Side-chain changes in a minibinder against a cold-shock domain protein

A binder at this site has to cover exposed aromatic rings while accommodating the lysines and other polar residues around them, so nonpolar and charged groups must sit side by side. The target is a cold-shock domain (CSD)-containing protein from Candidatus Peregrinibacteria, and the binder is a 74-residue minibinder. All structures and binding effects described here are computed predictions, with no experimental measurement behind them.

Target sequence: MTTGIIKTKTEKGFGFITVEGSDDVFFHHSACNGQYEMFEIGQKVQFDIVKGDKGPKAENVSAVSGNDDVAEAPVEDESMAA

Starting design: NLAFSHSEAALQRVLDAIVKILDRLEEVAKREGLDAMRRAARRVARRLFRRSRSAGRVFELMFDEHAKEVEARN

Predicted complex (target, then binder):
Amino acid sequence: MTTGIIKTKTEKGFGFITVEGSDDVFFHHSACNGQYEMFEIGQKVQFDIVKGDKGPKAENVSAVSGNDDVAEAPVEDESMAA
Amino acid sequence: NLAFSHSEAALQRVLDAIVKILDRLEEVAKREGLDAMRRAARRVARRLFRRSRSAGRVFELMFDEHAKEVEARN
Repeated sequence: MTTGIIKTKTEKGFGFITVEGSDDVFFHHSACNGQYEMFEIGQKVQFDIVKGDKGPKAENVSAVSGNDDVAEAPVEDESMAA
Repeated sequence: NLAFSHSEAALQRVLDAIVKILDRLEEVAKREGLDAMRRAARRVARRLFRRSRSAGRVFELMFDEHAKEVEARN
């Protein structure tokens, strides 16, 4: 699992994610589970890098924790089983 | 990969140009079929790679996904 920042997106349903220390990673709206239109440039996202026919691309792209309306760090309360 | 000295604005301009090219290619597919679209896309790719390797790579990635969408519609 990798994290990055939405760098660009287009109305045709593809864009690039900036990954620190690496080349930009291509993503397509089909990899976003219906969230593509919700993403904004500059938004932090998480994803898997997979190899495609034309090189690496992102899959399972989603916003990093707290993206919805969860303001700060509610996940730190460890609602996950200990 | 894209040139690392390019700004977001420069990358966005490349993407916008490719989107217009994809629109034209989609019209070719509607009027002359998928094979004609692929022929035109190969010409575009050759031209882009001669001018910029990063533009050519971006075009190939975008066209690859675009062709999948066109095929899925049929």

The starting design uses two helices. On helix 1, binder E8 and L11 lie against target K7, while binder L15, V19 and L22 span target T10, F14 and F16. Binder D23 and E26 form salt bridges with target K12. On helix 3, binder V58, L61 and M62 between them cover target F14, F16 and F26, and binder E65 pairs with target K57. Each mutant is made from, and compared with, the best design so far, called the incumbent.

(1) Changing E to I at position 8 and V to L at position 19 is expected to give a weaker binder. In the incumbent, these helix 1 residues touch target K7 and target T10, K12 and F14, respectively. The mutant cannot be placed confidently on the target, so its contacts are unknown and neither change can be singled out.

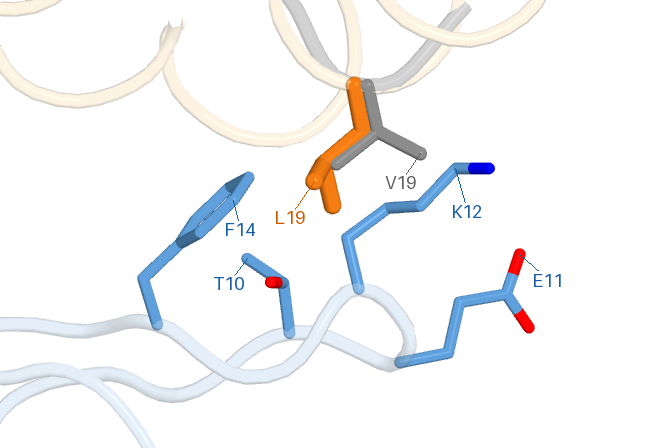
V to L at position 19 near target T10, K12 and F14, with the old side chain gray, the new one orange and target residues blue. The close-ups each come from a single predicted structure, whose polar contacts are dashed; a bond that most other predictions lack is treated as absent in the text.

(2) With F to H at position 4 and E to T at position 65, the mutant is expected to be a weaker binder. Binder F4, in a loop, has no steady contact, whereas E65 rests on target F26 and H28 and pairs with target K57. No reliable pose emerges, but a short, neutral threonine would presumably forfeit that salt bridge.

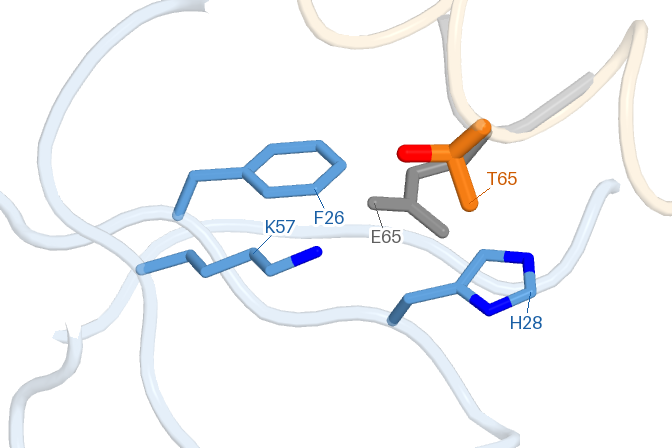
E to T at position 65, with target F26, H28 and K57.

(3) L to Y at position 15 with E to Q at position 65 is expected to make a weaker binder. Binder L15 sits against target T10 and F16, and the mutant's placement is uncertain. Tyrosine adds bulk there, while glutamine removes the charge facing target K57; either could contribute.

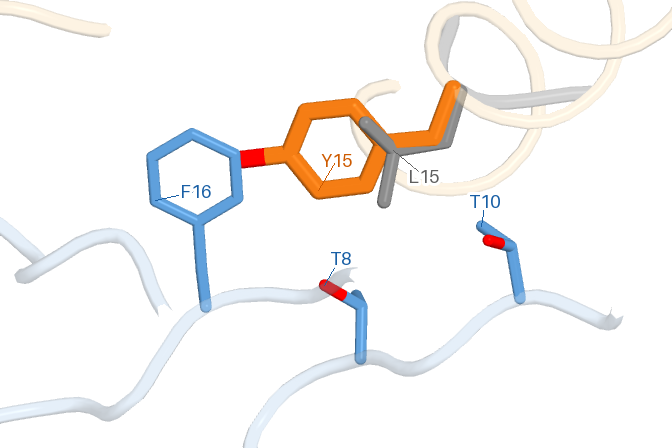
L to Y at position 15, with target T8, T10 and F16.

(4) The mutant with N to S at position 1 is expected to be a far stronger binder and becomes the incumbent. Neither residue makes a lasting target contact from this loop position at the start of the chain, so the contacts do not explain the gain.

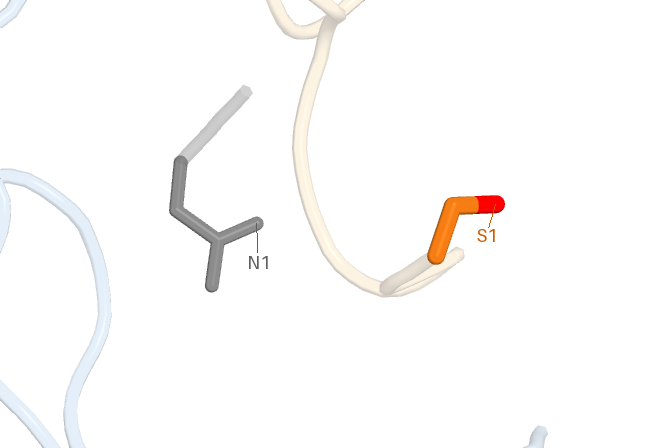
N to S at position 1, with no target residue near enough to draw.

(5) Changing L to F at position 15 is expected to yield a far weaker binder. Leucine lies against target T10 and F16, while the phenylalanine mutant has no dependable pose. Both residues are nonpolar, which suggests that the rigid ring is the wrong shape for this space.

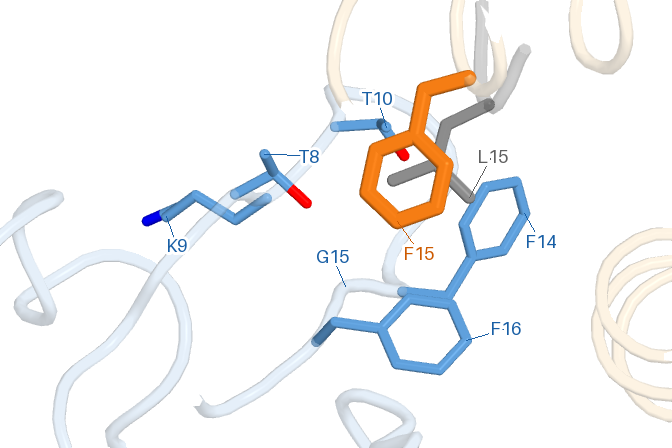
L to F at position 15, with target T10, F14, G15 and F16.

(6) After M to K at position 62, a far weaker binder is expected. This helix 3 methionine contacts the rings of target F14 and F26. The mutant cannot be positioned with confidence, plausibly because burying a charge on this nonpolar patch costs the lysine its surrounding water.

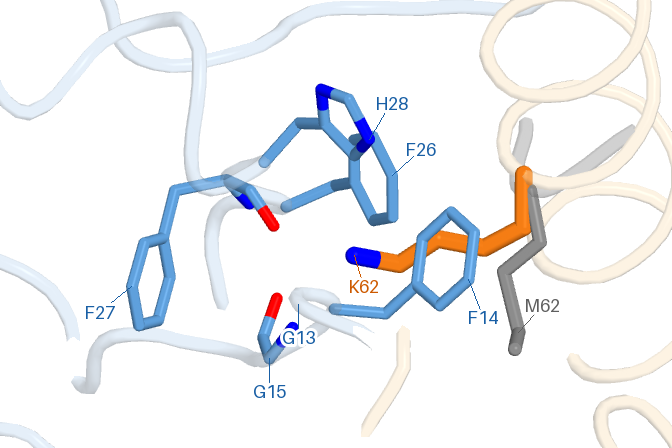
M to K at position 62, with target F14, F26 and H28.

(7) The mutant carrying S to V at position 5 and E to D at position 8 is expected to be a weaker binder. Loop position 5 has no steady contact before or after, and aspartate touches target K7 as glutamate does. The contacts leave the loss unexplained, although aspartate is generally less favorable within a helix.

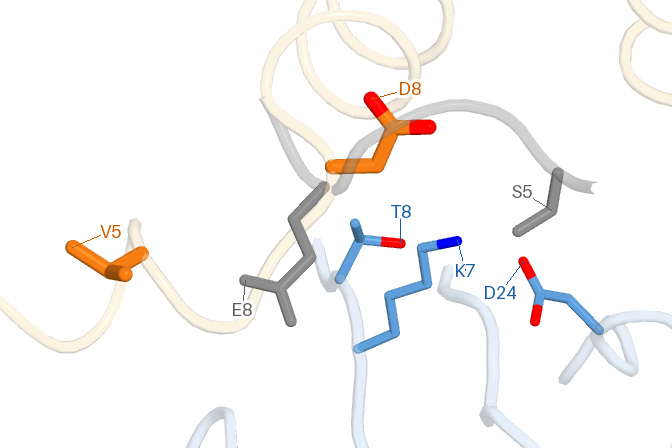
E to D at position 8 and S to V at position 5, with target K7, T8 and D24.

(8) Changing L to M at position 15 is expected to produce a stronger binder, and the change is carried forward. Methionine keeps the contacts with target T10 and F16 and adds target F14 and G15. Its flexible, unbranched chain probably reaches into the space left by the target glycine, which has no side chain.

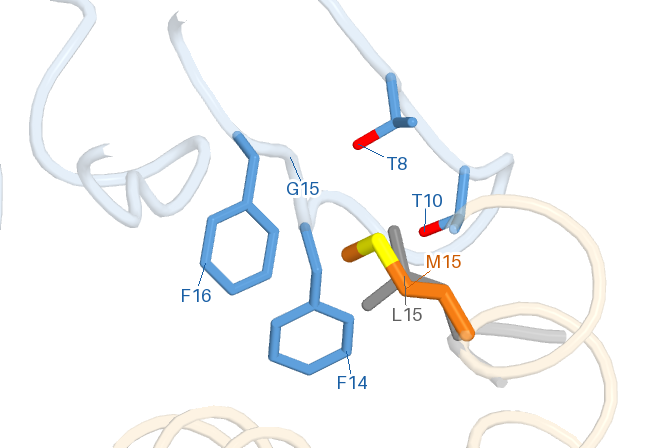
L to M at position 15, with target T10, F14, G15 and F16.

(9) Together, L to F at position 11 and D to I at position 16 are expected to give a far weaker binder. On helix 1, binder F11 keeps target T8 and F16 but loses target K7, and binder I16 lacks the aspartate's faint contact with target T10. Binder V19 also trades target T10 for F14, suggesting that the helix sits differently.

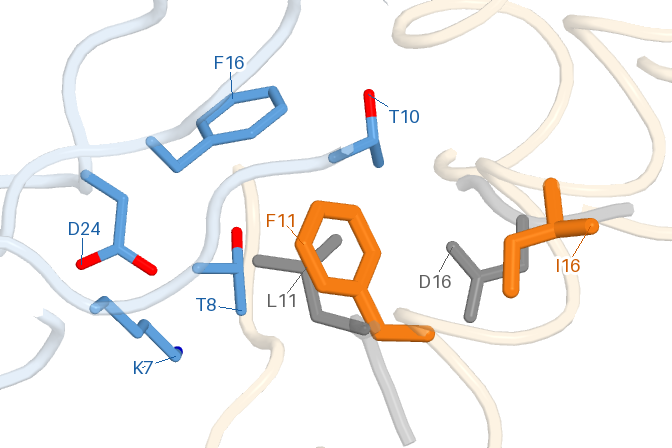
L to F at position 11 and D to I at position 16, with target K7, T8, T10 and F16.

(10) With S to D at position 7 and E to K at position 69, the expectation is a far weaker binder. Binder S7 only grazes target K7, while E69 lies against target H28 and hydrogen-bonds to target H29. Reversing the charge beside these histidines may be costly, but the changes are not separated and the mutant has no reliable pose.

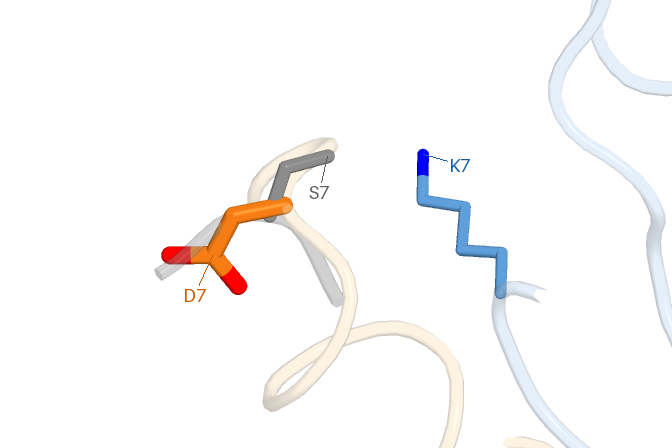
S to D at binder position 7, with target K7.

(11) The mutant combining L to F at position 11 with E to D at position 60 is expected to be a far weaker binder. Position 60 still touches target K54, but position 11 again loses target K7. Binder Q12 also loses its packing against target T8, and binder L61 against target F16. The phenylalanine shared with mutant 9 is the likely cause, though it is never tested alone.

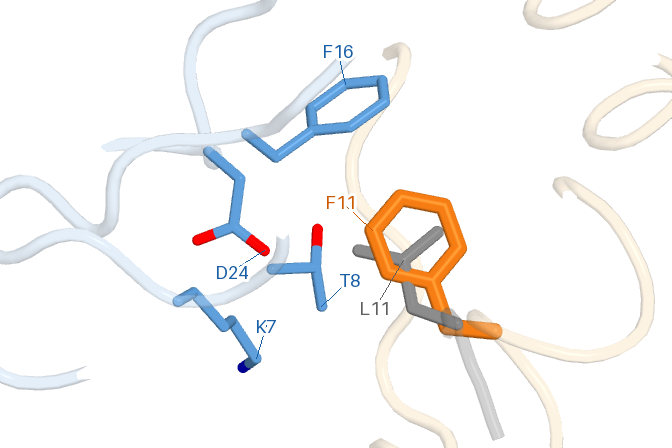
L to F at position 11, with target K7, T8, F16 and D24.

(12) Changing K to G at position 68 is expected to give a weaker binder. The lysine sits near the like charge of target K57, and glycine makes no steady contact. Removing a repulsion should help, so the loss may instead reflect glycine's flexibility loosening helix 3.

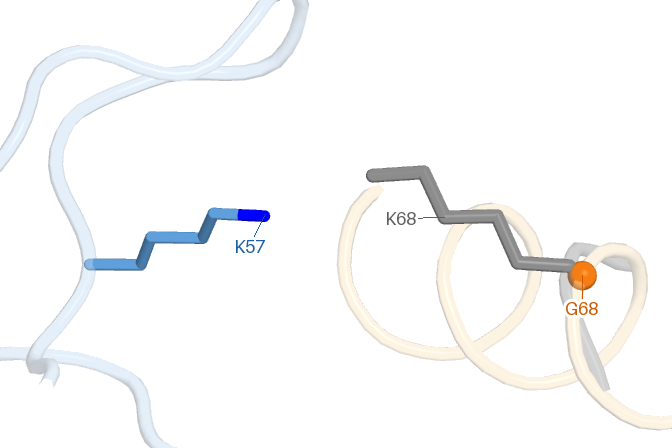
K to G at position 68, with target K57.

(13) S to E at position 7 with D to N at position 64 is expected to leave binding about the same, and the incumbent stays. Position 7 loses its slight touch on target K7, while asparagine keeps target K54 and removes a like charge near target D53. Binder K68 gains a salt bridge to target D53, and binder M15 and L22 reach target T8 and K12, respectively, but binder E60 loses target K54. These shifts may offset one another.

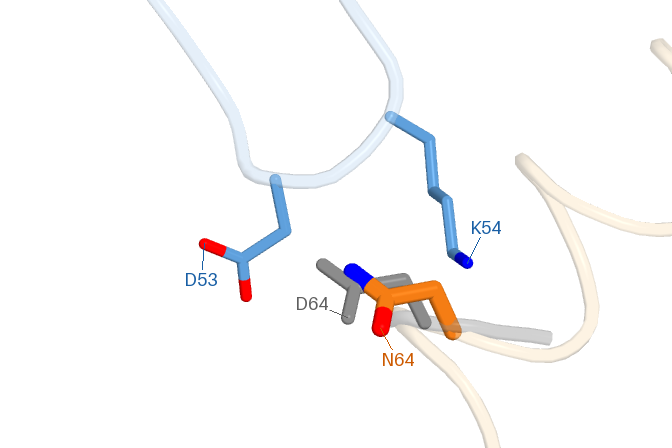
D to N at position 64, with target D53 and K54.

(14) The mutant with E to Y at position 60 is expected to be a weaker binder. Both side chains rest against target K54 from helix 3. The difference may lie in charge, since glutamate complements the lysine and tyrosine is neutral.

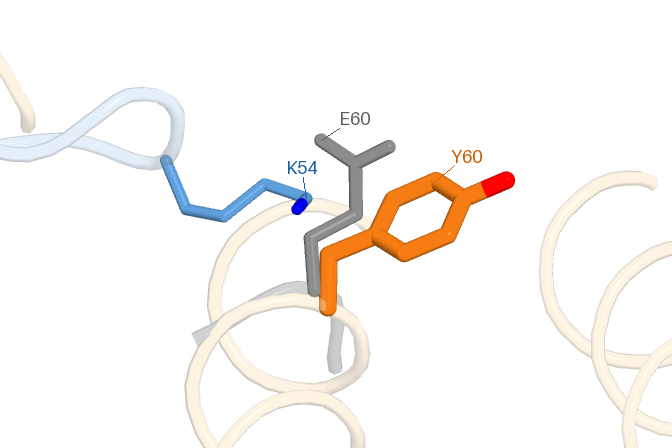
E to Y at position 60, with target K54.

(15) From L to D at position 22, a far weaker binder is expected. This helix 1 leucine covers target F14, and the mutant has no trustworthy placement. A short, charged side chain is probably a poor substitute against an aromatic ring, even with target K12 nearby.

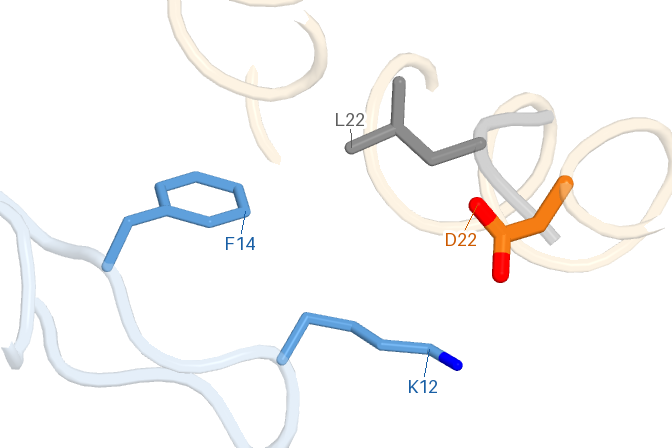
L to D at position 22, with target K12 and F14.

(16) Changing M to I at position 62 is expected to make a far weaker binder. Isoleucine still touches target F14 and F26. Binder L22 and E26 gain contacts with target K12, and binder L61 with target G55, while binder E69 loses target H28. These shifts do not readily explain so large a loss, but a branched side chain may fit the two rings less closely than methionine.

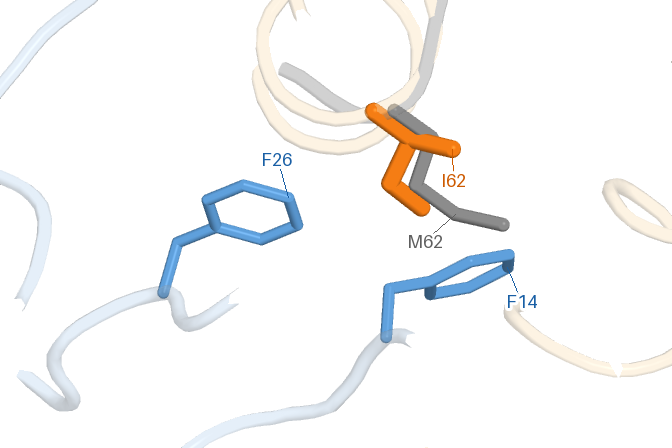
M to I at position 62, with target F14 and F26.

(17) With M to Y at position 15, the mutant is expected to be a far weaker binder. Methionine spans target T10, F14, G15 and F16, whereas tyrosine yields no reliable pose. Together with mutants 3 and 5, this suggests that the position has too little room for an aromatic ring.

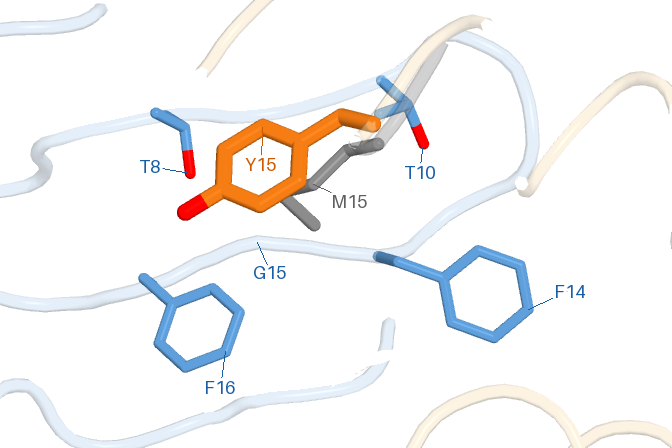
M to Y at position 15, with target T10, F14, G15 and F16.

(18) The mutant with S to F at position 5 and E to A at position 8 is expected to be a stronger binder and becomes the incumbent. Position 5, previously without a steady contact, now makes a backbone hydrogen bond to target K7, which alanine at position 8 still touches. The loop may settle against the target strand, and alanine may stabilize helix 1, but the gain belongs to the pair.

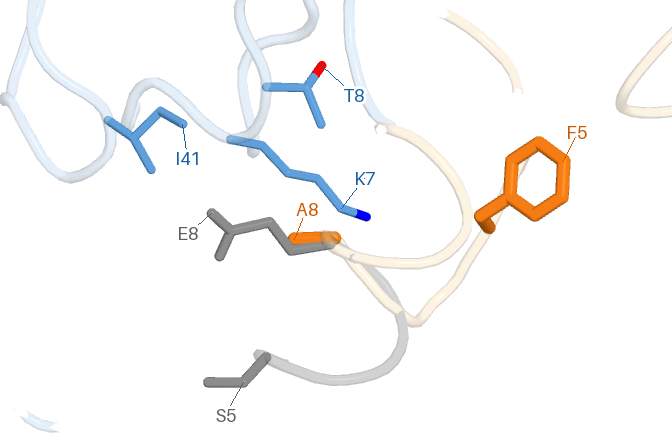
E to A at position 8 and S to F at position 5, with target K7, T8 and I41.

(19) Changing Q to S at position 12 is expected to give a binder of similar strength, so the incumbent is retained. The helix 1 glutamine lies against target T8 and hydrogen-bonds to the backbone of target K9, whereas serine only brushes target T8. Binder F4 gains a contact with target D24, which may compensate, or the glutamine's contacts may simply contribute little.

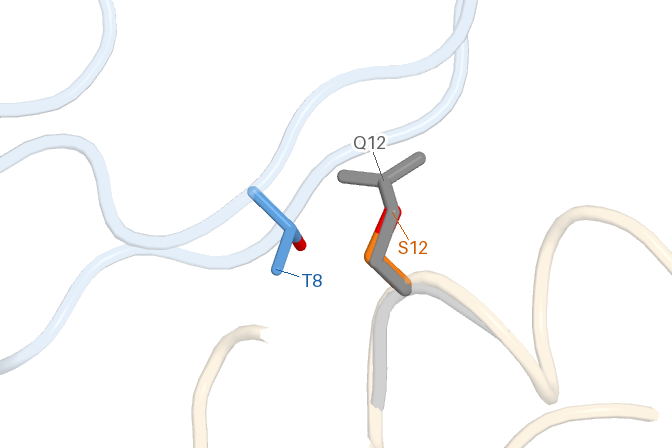
Q to S at position 12, with target T8.

The best design overall is mutant 18, which is expected to be a far stronger binder than the start and has a confidently predicted interface. It carries N to S at position 1, S to F at position 5, E to A at position 8 and L to M at position 15.

Final design: SLAFFHSAAALQRVMDAIVKILDRLEEVAKREGLDAMRRAARRVARRLFRRSRSAGRVFELMFDEHAKEVEARN

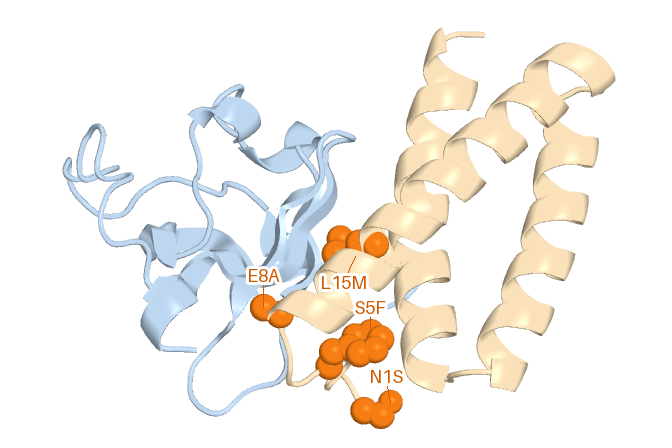
The final complex, with the target pale blue, the binder pale orange and side chains that differ from the start as orange spheres.

Against this target, the predictions favor a nonpolar, aliphatic core over target F14, F16 and F26, supplied by binder L11, M15, L22, V58, L61 and M62. Methionine is the best residue tried at positions 15 and 62. The predictions disfavor aromatic rings at position 15 and probably 11, isoleucine or lysine at 62, and aspartate at 22.

Around that core, they favor keeping acidic residues opposite the target's lysines and histidines: binder E60 by target K54 and, on the evidence of paired changes only, binder E65 by target K57 and binder E69 by target H28 and H29. Glycine at position 68 is disfavored even though it removes a like charge. At the binder's N-terminus, the predictions favor S1 and the pair F5 and A8, with the loop making backbone hydrogen bonds to target K7 and D23.